The surface this binder covers belongs to an antibiotic biosynthesis monooxygenase family protein from Actinomadura; the sequence shown may be one domain of it. It has three neighboring parts: an apolar strand edge, a helix rich in arginine, and a loop rich in proline. The binder is a 93-residue minibinder that lays three helices across them.

Target: MTATGRVRVLVWHRPGERADELAAQYHRISRAMAGTPGLLGNELWECGDQRVVMSEWADADAFDRWARDAAQHRVTASLREYRAPDDPPALLCRVVDREGAGRNVREGAGESDREGAREGAPESGREAADAVRGDHV

Starting binder: MTRMEFLQKMKKEYGKELTNSEVRNAMSDLITYGQFKLSDAEFKGDFNLEKFKSSLYEFAENRMKELSEEDAKEFKEAVKEFLEKFEKFVKSQ

In silico complex, binder last:
């Protein structure tokens, strides 16, 4: 059994009519974050009228080192205006299990036999701003 | 009321009470960082009040580097007040 140390950090935003502006700032910030030690990726989620910026990190320590760096406050400042006091709390979540839905056993060889590689979903390279930085800095 | 709910309540209160936008933003950043630290500690089942306070004071020291001397003084006072309220809340449970 393999335990993952990965964490996902979620920060809520409510852009109203400015969702396209938020997405543009998210993309710019995600590009600026490229190469951050331990950052695995960023995503922008739509949840009703809210937007969640999610970042995934190799472990909580990698995220903590980045979050505590004073310089990152400046990188994420443009997202702050989309946060509201009544948004859900900012969260750090541990990934305790992950099973790739895109992993297919070769059924063609024996229709009922599905052993095979346990490859995850295709890498998409979708870069996502770390909204955590915009909220906590 | 949970600890997370208390942190969210405090974030709202400082967002309304502080008129200095630089200090208000810094307090929001601090309490948000606290939400992340609390989330991790509660998942692990190892919340420790003194460690939590120490982490937030350390965050505040770094954050003050982006503030004027005057704003940093105001922020420091707000951080102390906030952490005293949080400690009182935690100890009352």
């Amino acid at each position: 059994m393999t335990a993952t140390g990965r964490v996902r950090v979620l920060v809520w935003h409510r852009p109203g009519e400015r969702a396209d502006e938020l997405a543009a700032q998210y993309h710019r910030i995600s590009r600026a974050m490229a190469g951050t030690p331990g950052l695995l990726g960023n995503e922008l989620w739509e949840c009703g009228d809210q937007r969640v910026v999610m970042s995934e990190w190799a472990d909580a320590d990698a995220f903590d080192r980045w979050a505590r760096d004073a310089a990152q406050h400046r990188v994420t400042a443009s997202l702050r205006e989309y946060r509201a006091p009544d948004d859900p709390p900012a969260l750090l979540c541990r990934v305790v299990d992950r099973e790739g839905a895109g992993r297919n056993v070769r059924e063609g060889a024996g229709e009922s036999d599905r052993e095979g590689a346990r490859e995850g979903a295709p890498e998409s390279g979708r870069e996502a701003a770390d909204a955590v930085r915009g909220d906590h800095v | 009321m949970t600890r997370m709910e208390f942190l969210q309540k405090m974030k709202k209160e400082y967002g309304k009470e502080l008129t200095n936008s630089e200090v208000r933003n810094a307090m929001s950043d601090l309490i948000t960082y606290g939400q992340f630290k609390l989330s991790d500690a509660e998942f692990k089942g190892d919340f420790n009040l003194e460690k939590f306070k120490s982490s937030l004071y350390e965050f505040a020291e770094n954050r003050m580097k982006e503030l004027s001397e005057e704003d940093a003084k105001e922020f420091k006072e707000a951080v102390k007040e906030f952490l005293e309220k949080f400690e009182k809340f935690v100890k009352s449970q």

Every structure and every outcome here was computed; none was measured in a laboratory.

In the starting model, the binder's helix 2 ran through the middle of the site. Its F36 sat against the target's V9, F63, A90, L91, L92 and V132, while its D29 paired with the target's R80 and R83, and its K37 with D64. Helix 1 met the loop around P85 to P89. Helix 3 brought E58 to R68 and E66 to R74, two more target arginines. Each trial below changed the working design, meaning the best one found up to that point.

## Trial 1: Q8L

Q8, on helix 1, hydrogen-bonded through its side chain to the backbone of the target's P85 and D87 and rested on P89. The substitution put leucine there.

It was predicted to be neutral, so the working design stayed as it was. L8 kept the P89 contact but lost both hydrogen bonds, as an apolar side chain must. A likely reading is that greasy contact with proline roughly made up for the lost polar ones.

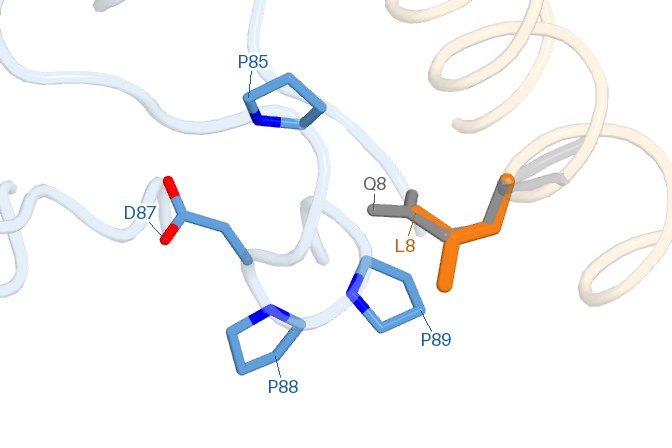
Q8L beside the target's P85, D87, P88 and P89, with the old side chain in gray, the new one in orange and the target in blue. Throughout, dashed lines are the polar contacts of just the one model drawn; the discussion ignores those that don't recur across predictions.

## Trial 2: D40E

D40, on helix 2, only grazed the target's A60 and L92. Glutamate keeps the negative charge on a side chain one carbon longer.

The model judged this version more likely to bind, and D40E was carried forward. E40 now lay firmly against A60 and L92, probably because of its extra length, although it also came near the like-charged D61. The binder shifted slightly in its pose, and S39 gained a hydrogen bond to the backbone of L92.

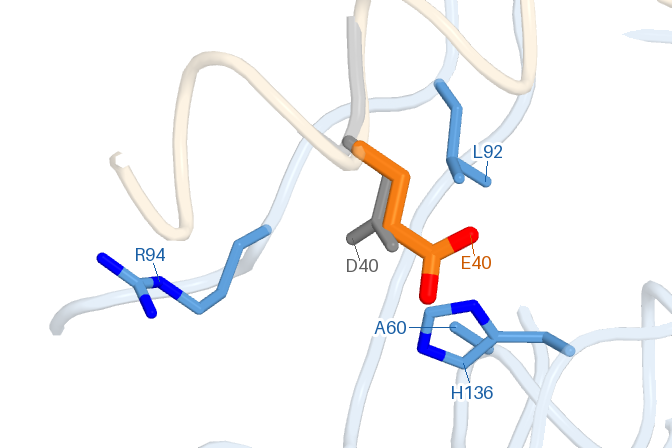
D40E with the target's A60, L92, R94 and H136.

## Trial 3: F43M/K44N/E66G

F43, near the end of helix 2, packed against the target's L92, C93 and R94, and its backbone hydrogen-bonded to R94. Neighboring K44 had no steady contact. On helix 3, E66 held a salt bridge with R74.

Together the three substitutions were predicted to be neutral, and none was kept. M43 preserved the packing but not the backbone hydrogen bond, N44 formed a new hydrogen bond to R94, and G66 touched nothing. E40 also lost its packing on A60 and L92. Gains and losses may simply have offset each other.

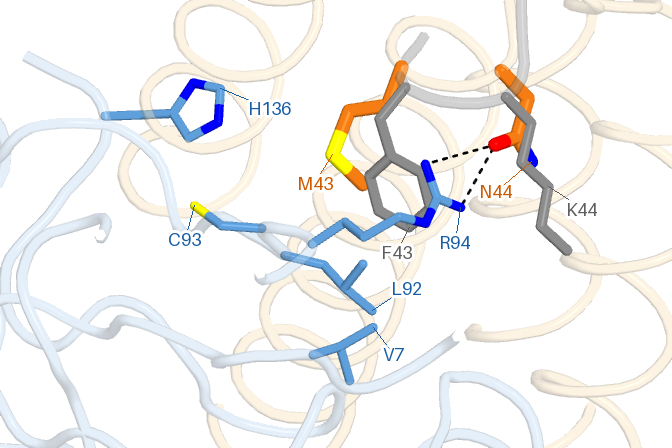
F43M and K44N with the target's V7, L92, C93, R94 and H136.

## Trial 4: Q8Y/N25Q/F36Y

This trial revisited Q8, with its hydrogen bonds to the loop backbone, and changed two helix 2 residues: N25, which lay on the target's R80, and F36, buried among V9, F63, A90, L91, L92 and V132.

The combination was predicted to destabilize the complex by a large margin, and the working design did not change. Y8 still met P89 but made no hydrogen bond to the loop, Q25 stayed on R80, and Y36 lost L91 and V132. One plausible factor is the polar hydroxyl that tyrosine brought into an apolar pocket, though the trial cannot separate the three changes.

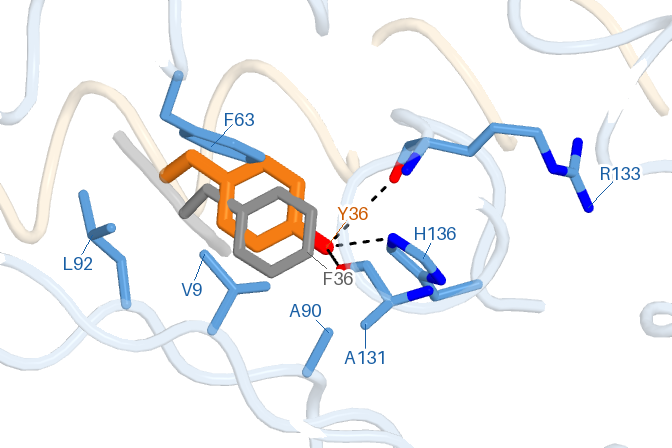
F36Y with the target's V9, F63, A90, L92, A131, R133 and H136.

## Trial 5: Y33W/E40S/N62Q

Y33, midway along helix 2, hydrogen-bonded to the target's D64 and packed on V132. E40 lay on A60 and L92. N62, on helix 3, made only light contact with R68 and A70.

By the model, this triple variant was far less likely to bind, and it was set aside. W33 merely brushed D64, A67 and R68, S40 only skimmed L92, and Q62 grazed R133. Helix 1 also lost contacts with P85 and P89 as the pose moved. Serine's short side chain probably left E40's place underfilled, but the share of each substitution is unknown.

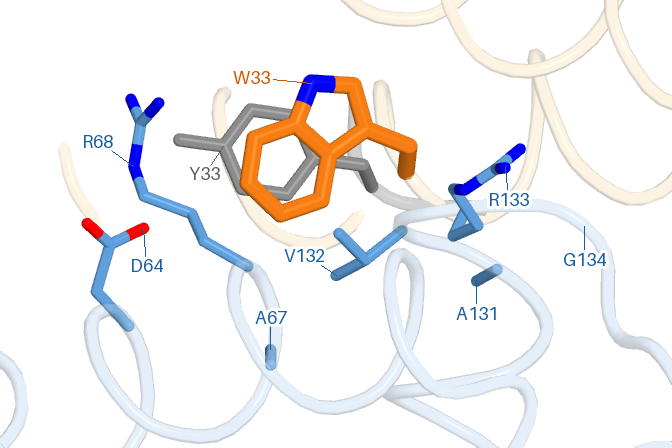
Y33W with the target's D64, A67, R68, A131, V132, R133 and G134.

## Trial 6: E40Y

Here E40 was changed alone. It packed on the target's A60 and L92 and sat near D61, whose charge matches its own. Tyrosine removes that charge and adds an aromatic ring.

The substitution was predicted to be strongly deleterious, leaving the working design in place. Y40 still packed on A60 and L92, but the pose shifted and the backbone of F43 lost its hydrogen bond to R94. The ring's bulk may have been too much here; the contacts alone do not account for so large a drop.

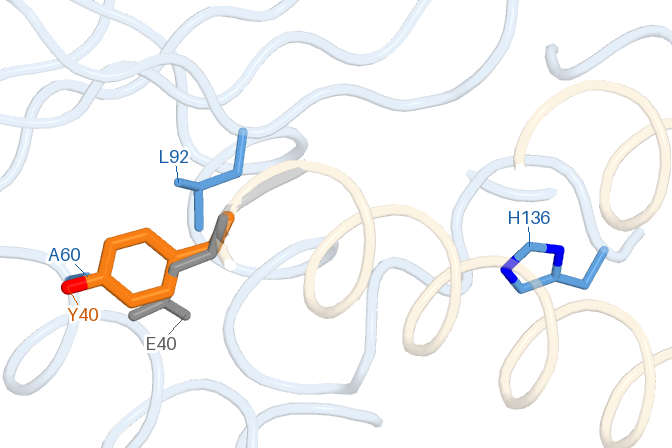
E40Y with the target's A60, L92 and H136.

## Trial 7: F36I/F43M/K44N

The F43M/K44N pair returned, this time with F36I and with E66 left intact. F36 filled the apolar pocket, F43 packed on the target's L92, C93 and R94, and K44 had no steady contact.

The set was predicted to stabilize the complex, and all three substitutions joined the working design. I36 kept V9, F63, A90 and L92, M43 kept C93 and R94, and N44 hydrogen-bonded to R94. D29 also gained a salt bridge with R83. Isoleucine is smaller than phenylalanine but just as apolar, which probably suits the pocket. Because E66G was absent too, comparison with trial 3 does not isolate F36I.

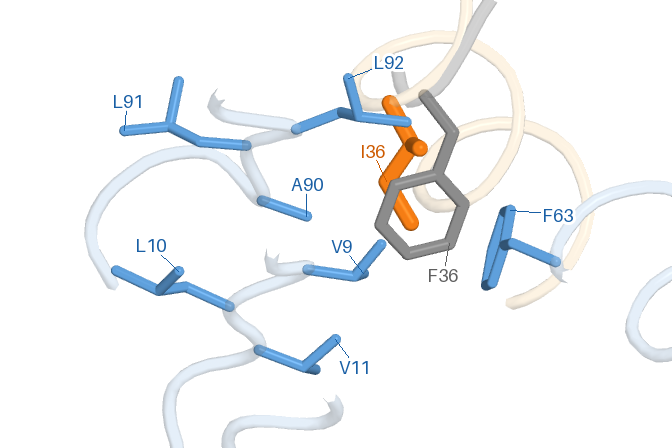
F36I with the target's V9, L10, V11, F63, A90, L91 and L92.

## Trial 8: Y33L/S39I/N62Y

All three original residues now made hydrogen bonds: Y33 to the target's D64, S39 to the backbone of L92, and N62 to the backbone of R68. Y33 and N62 also packed on the helix there, and S39 on L91.

This variant was predicted to be far less likely to bind, so nothing was carried forward. The model could not place it dependably on the target, and its new contacts cannot be read. Leucine and isoleucine have no side-chain group able to hydrogen-bond, a probable part of the loss.

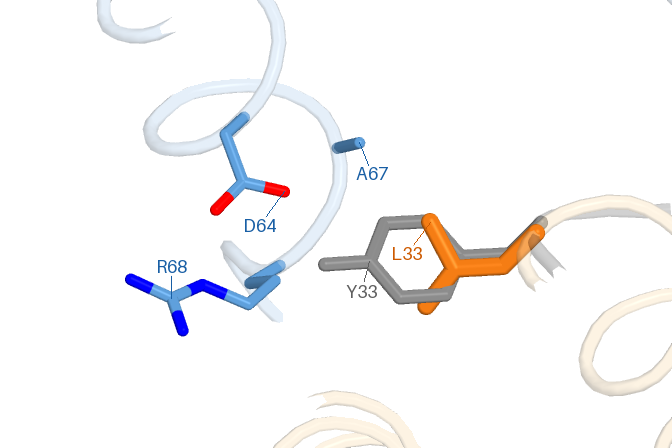
Y33L, laid onto the earlier design's pose, with the target's D64, A67 and R68.

## Trial 9: K37L/M43G/N44L

K37, on helix 2, held a salt bridge with the target's D64. Further along, M43 packed on C93 and R94, and N44 hydrogen-bonded to R94.

The model predicted a less stable complex, and the working design was retained. L37 barely reached D64, G43 barely reached R94, and L44 packed on R94 without a hydrogen bond. The likeliest reading is that a charge pair and a side chain's worth of packing were given up for little, with the cost of each unresolved.

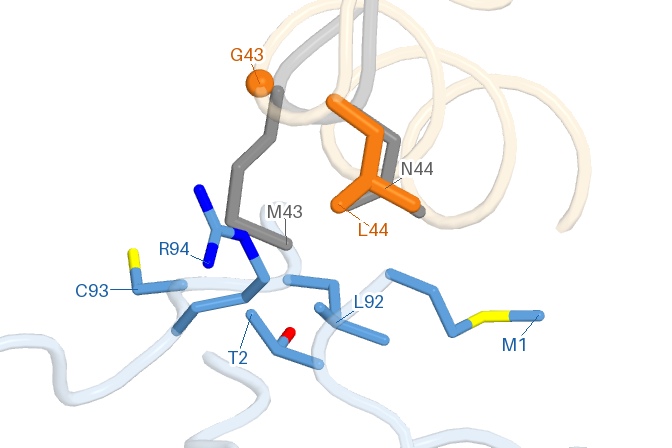
M43G and N44L with the target's M1, T2, L92, C93 and R94.

## Trial 10: N25L/D29Q/E66R

These three residues faced target arginines: N25 packed on R80, D29 made salt bridges with R80 and R83, and E66 made one with R74.

The combination was predicted to be highly deleterious and was dropped. L25 stayed on R80, but Q29 only skimmed E127 and D130, while R66 turned to H73 and the backbone of A71. Losing two negative charges and adding a positive one beside so many arginines is a reasonable explanation, though not one the trial proves.

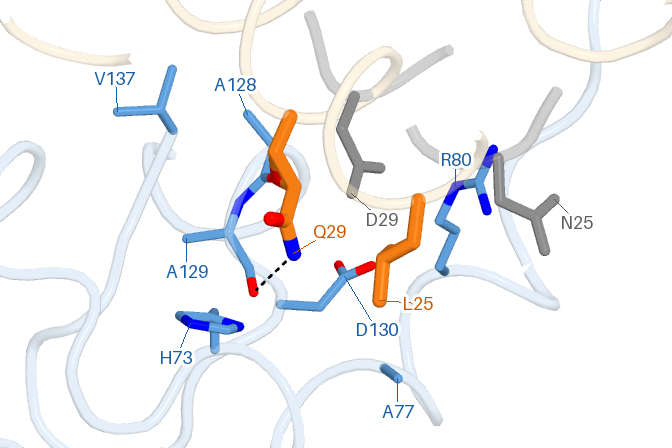
N25L and D29Q with the target's H73, A77, R80, A128, A129, D130 and V137.

## Trial 11: E13L/G15A/S21K

E13 and G15, on helix 1, and S21, at the start of helix 2, had no steady contact with the target.

The triple substitution was predicted to be beneficial, and it entered the working design whole. Only A15 gained a contact, against the target's P85; L13 and K21 still touched nothing steadily. Alanine's small apolar side chain suits a proline surface, but that one contact hardly explains the gain, which might come partly from within the binder.

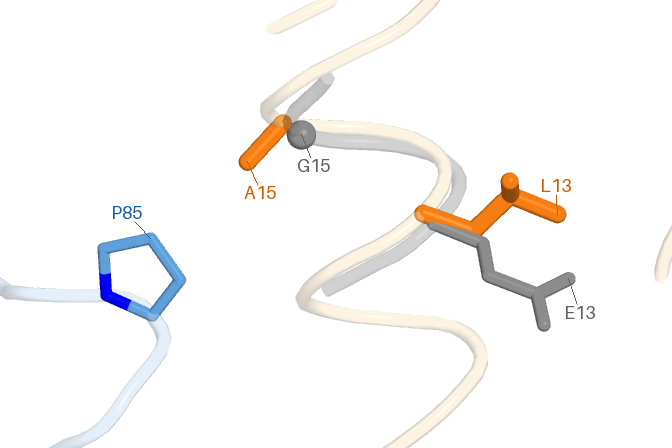
E13L and G15A with the target's P85.

## Trial 12: Q8N/A15R/Q35R

Three residues at the proline loop changed. Q8 hydrogen-bonded to the backbone of the target's P85 and D87, A15 rested on P85, and Q35, on helix 2, packed on P89 and A90 and hydrogen-bonded to the backbone of A90.

By the model, the complex became much less stable, and the working design stood. N8 bonded only to D87, R15 reached the backbone of P85 and packed on V137, and R35 formed a salt bridge with D87. M4 and K12 meanwhile lost their loop contacts. Two large, charged side chains probably crowded this close-fitting region, and the new salt bridge did not make up for it.

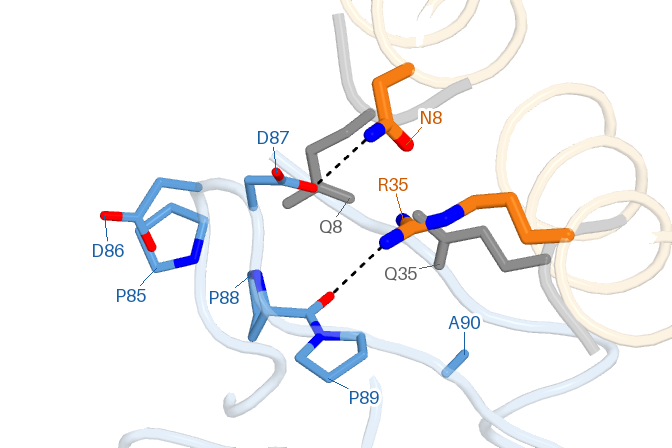
Q8N and Q35R with the target's P85, D86, D87, P88, P89 and A90.

## Trial 13: M43Q/F59H/R63Q

M43 packed on the target's C93 and R94. On helix 3, F59 packed on A67 and H73, and R63 lay on H73 with R80, another positive charge, close by.

The trio was predicted to destabilize the complex, and it was not adopted. Q43 hydrogen-bonded to the backbone of L92 and R94, and Q63 to that of V137, but H59 only grazed A67, H136 and V137, and Y33 lost its hydrogen bond to D64. Histidine is smaller and more polar than phenylalanine, which may explain the weaker packing.

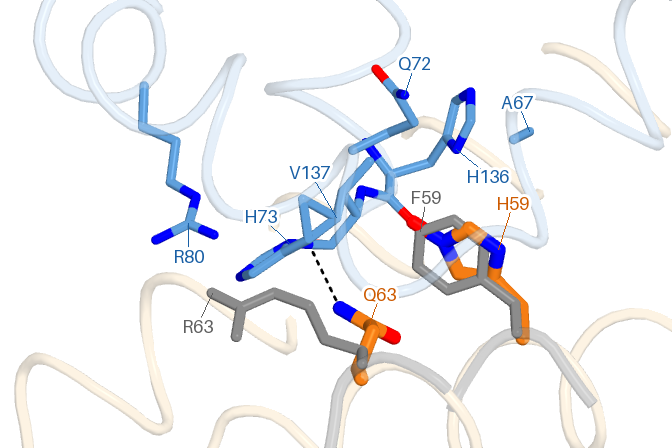
F59H and R63Q with the target's A67, Q72, H73, R80, H136 and V137.

## Trial 14: M4V/N25S/N62D

M4, on helix 1, packed on the target's P89, N25 on R80, and N62 both packed on R68 and hydrogen-bonded to its backbone.

The model saw no real difference, so the working design was kept. V4 and S25 made lighter contact than the longer side chains they replaced, and D62 moved to A70. Q8 now packed on P89 and S39 on L92, which may have balanced the losses.

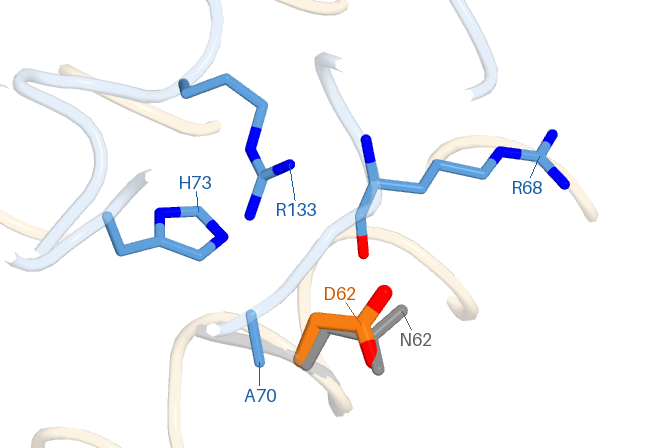
N62D with the target's R68, A70, H73 and R133.

## Trial 15: N25D

N25 was tested alone, still packed on the target's R80. Aspartate is nearly the same size but carries a negative charge.

The prediction was neutral, and asparagine stayed. D25 packed on R80 as before, with no salt bridge modelled, so the added charge apparently brought little.

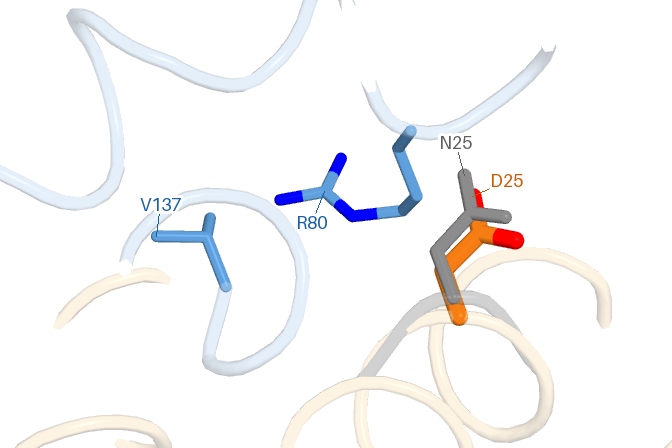
N25D with the target's R80 and V137.

## Trial 16: E58D

E58, on helix 3, packed on the target's R68 and formed a salt bridge with it. Aspartate carries the same charge on a shorter side chain.

This too was predicted to make no clear difference, and glutamate was retained. D58 held the salt bridge but lost the packing, suggesting that the charge matters more here than the length.

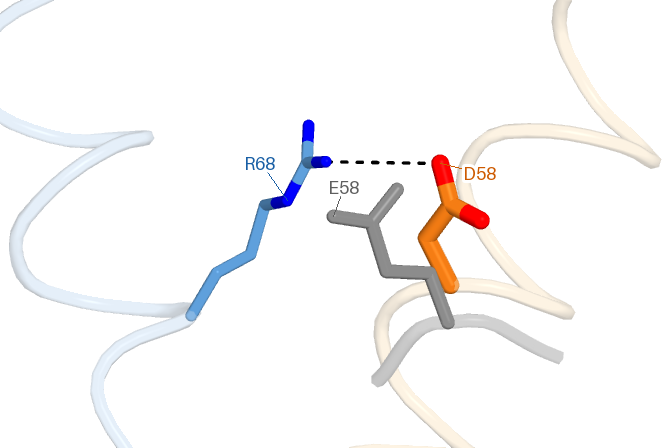
E58D with the target's R68.

## The resulting design

The overall best was the working design from trial 11: the start plus E13L, G15A, S21K, F36I, D40E, F43M and K44N. It is predicted to bind far better than the start.

Final binder: MTRMEFLQKMKKLYAKELTNKEVRNAMSDLITYGQIKLSEAEMNGDFNLEKFKSSLYEFAENRMKELSEEDAKEFKEAVKEFLEKFEKFVKSQ

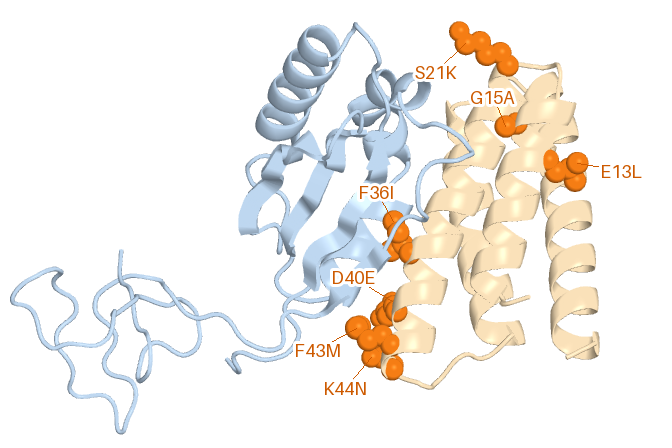
The whole final complex, with the target in pale blue, the binder in pale orange and the side chains that differ from the start as orange spheres.

## What this target wants from a binder

The predictions favor an apolar side chain at position 36, facing the target's V9, F63, A90 and L92. Isoleucine came in with a gain, and tyrosine with a large loss, each in company. Position 40 is clearer, because two substitutions were made alone: glutamate improved on aspartate, while tyrosine was much worse. At 43, methionine was accepted, whereas glycine and glutamine appeared only in losing sets.

The target's arginines favor negative partners. D29 faces R80 and R83, and E58 faces R68, where aspartate served about equally well. At 66, losing the charge was tolerated in one mixed trial, but arginine came with a large loss. Not every spot rewards charge: at 25, asparagine and aspartate were equivalent.

Polar groups seem worth keeping at Y33 and K37, which meet D64, at S39, which meets the backbone of L92, and at N44, which meets R94. Their replacements fared badly, but always in combination.

Against the proline loop, the predictions favor a small A15 and a neutral Q35; arginine at both, together with Q8N, was strongly disfavored. Q8 itself could become leucine at no clear cost in the starting design. Overall, the advice is to fill the apolar pocket without polar intruders, set negative charge against the arginines, and avoid bulk where the fit is close.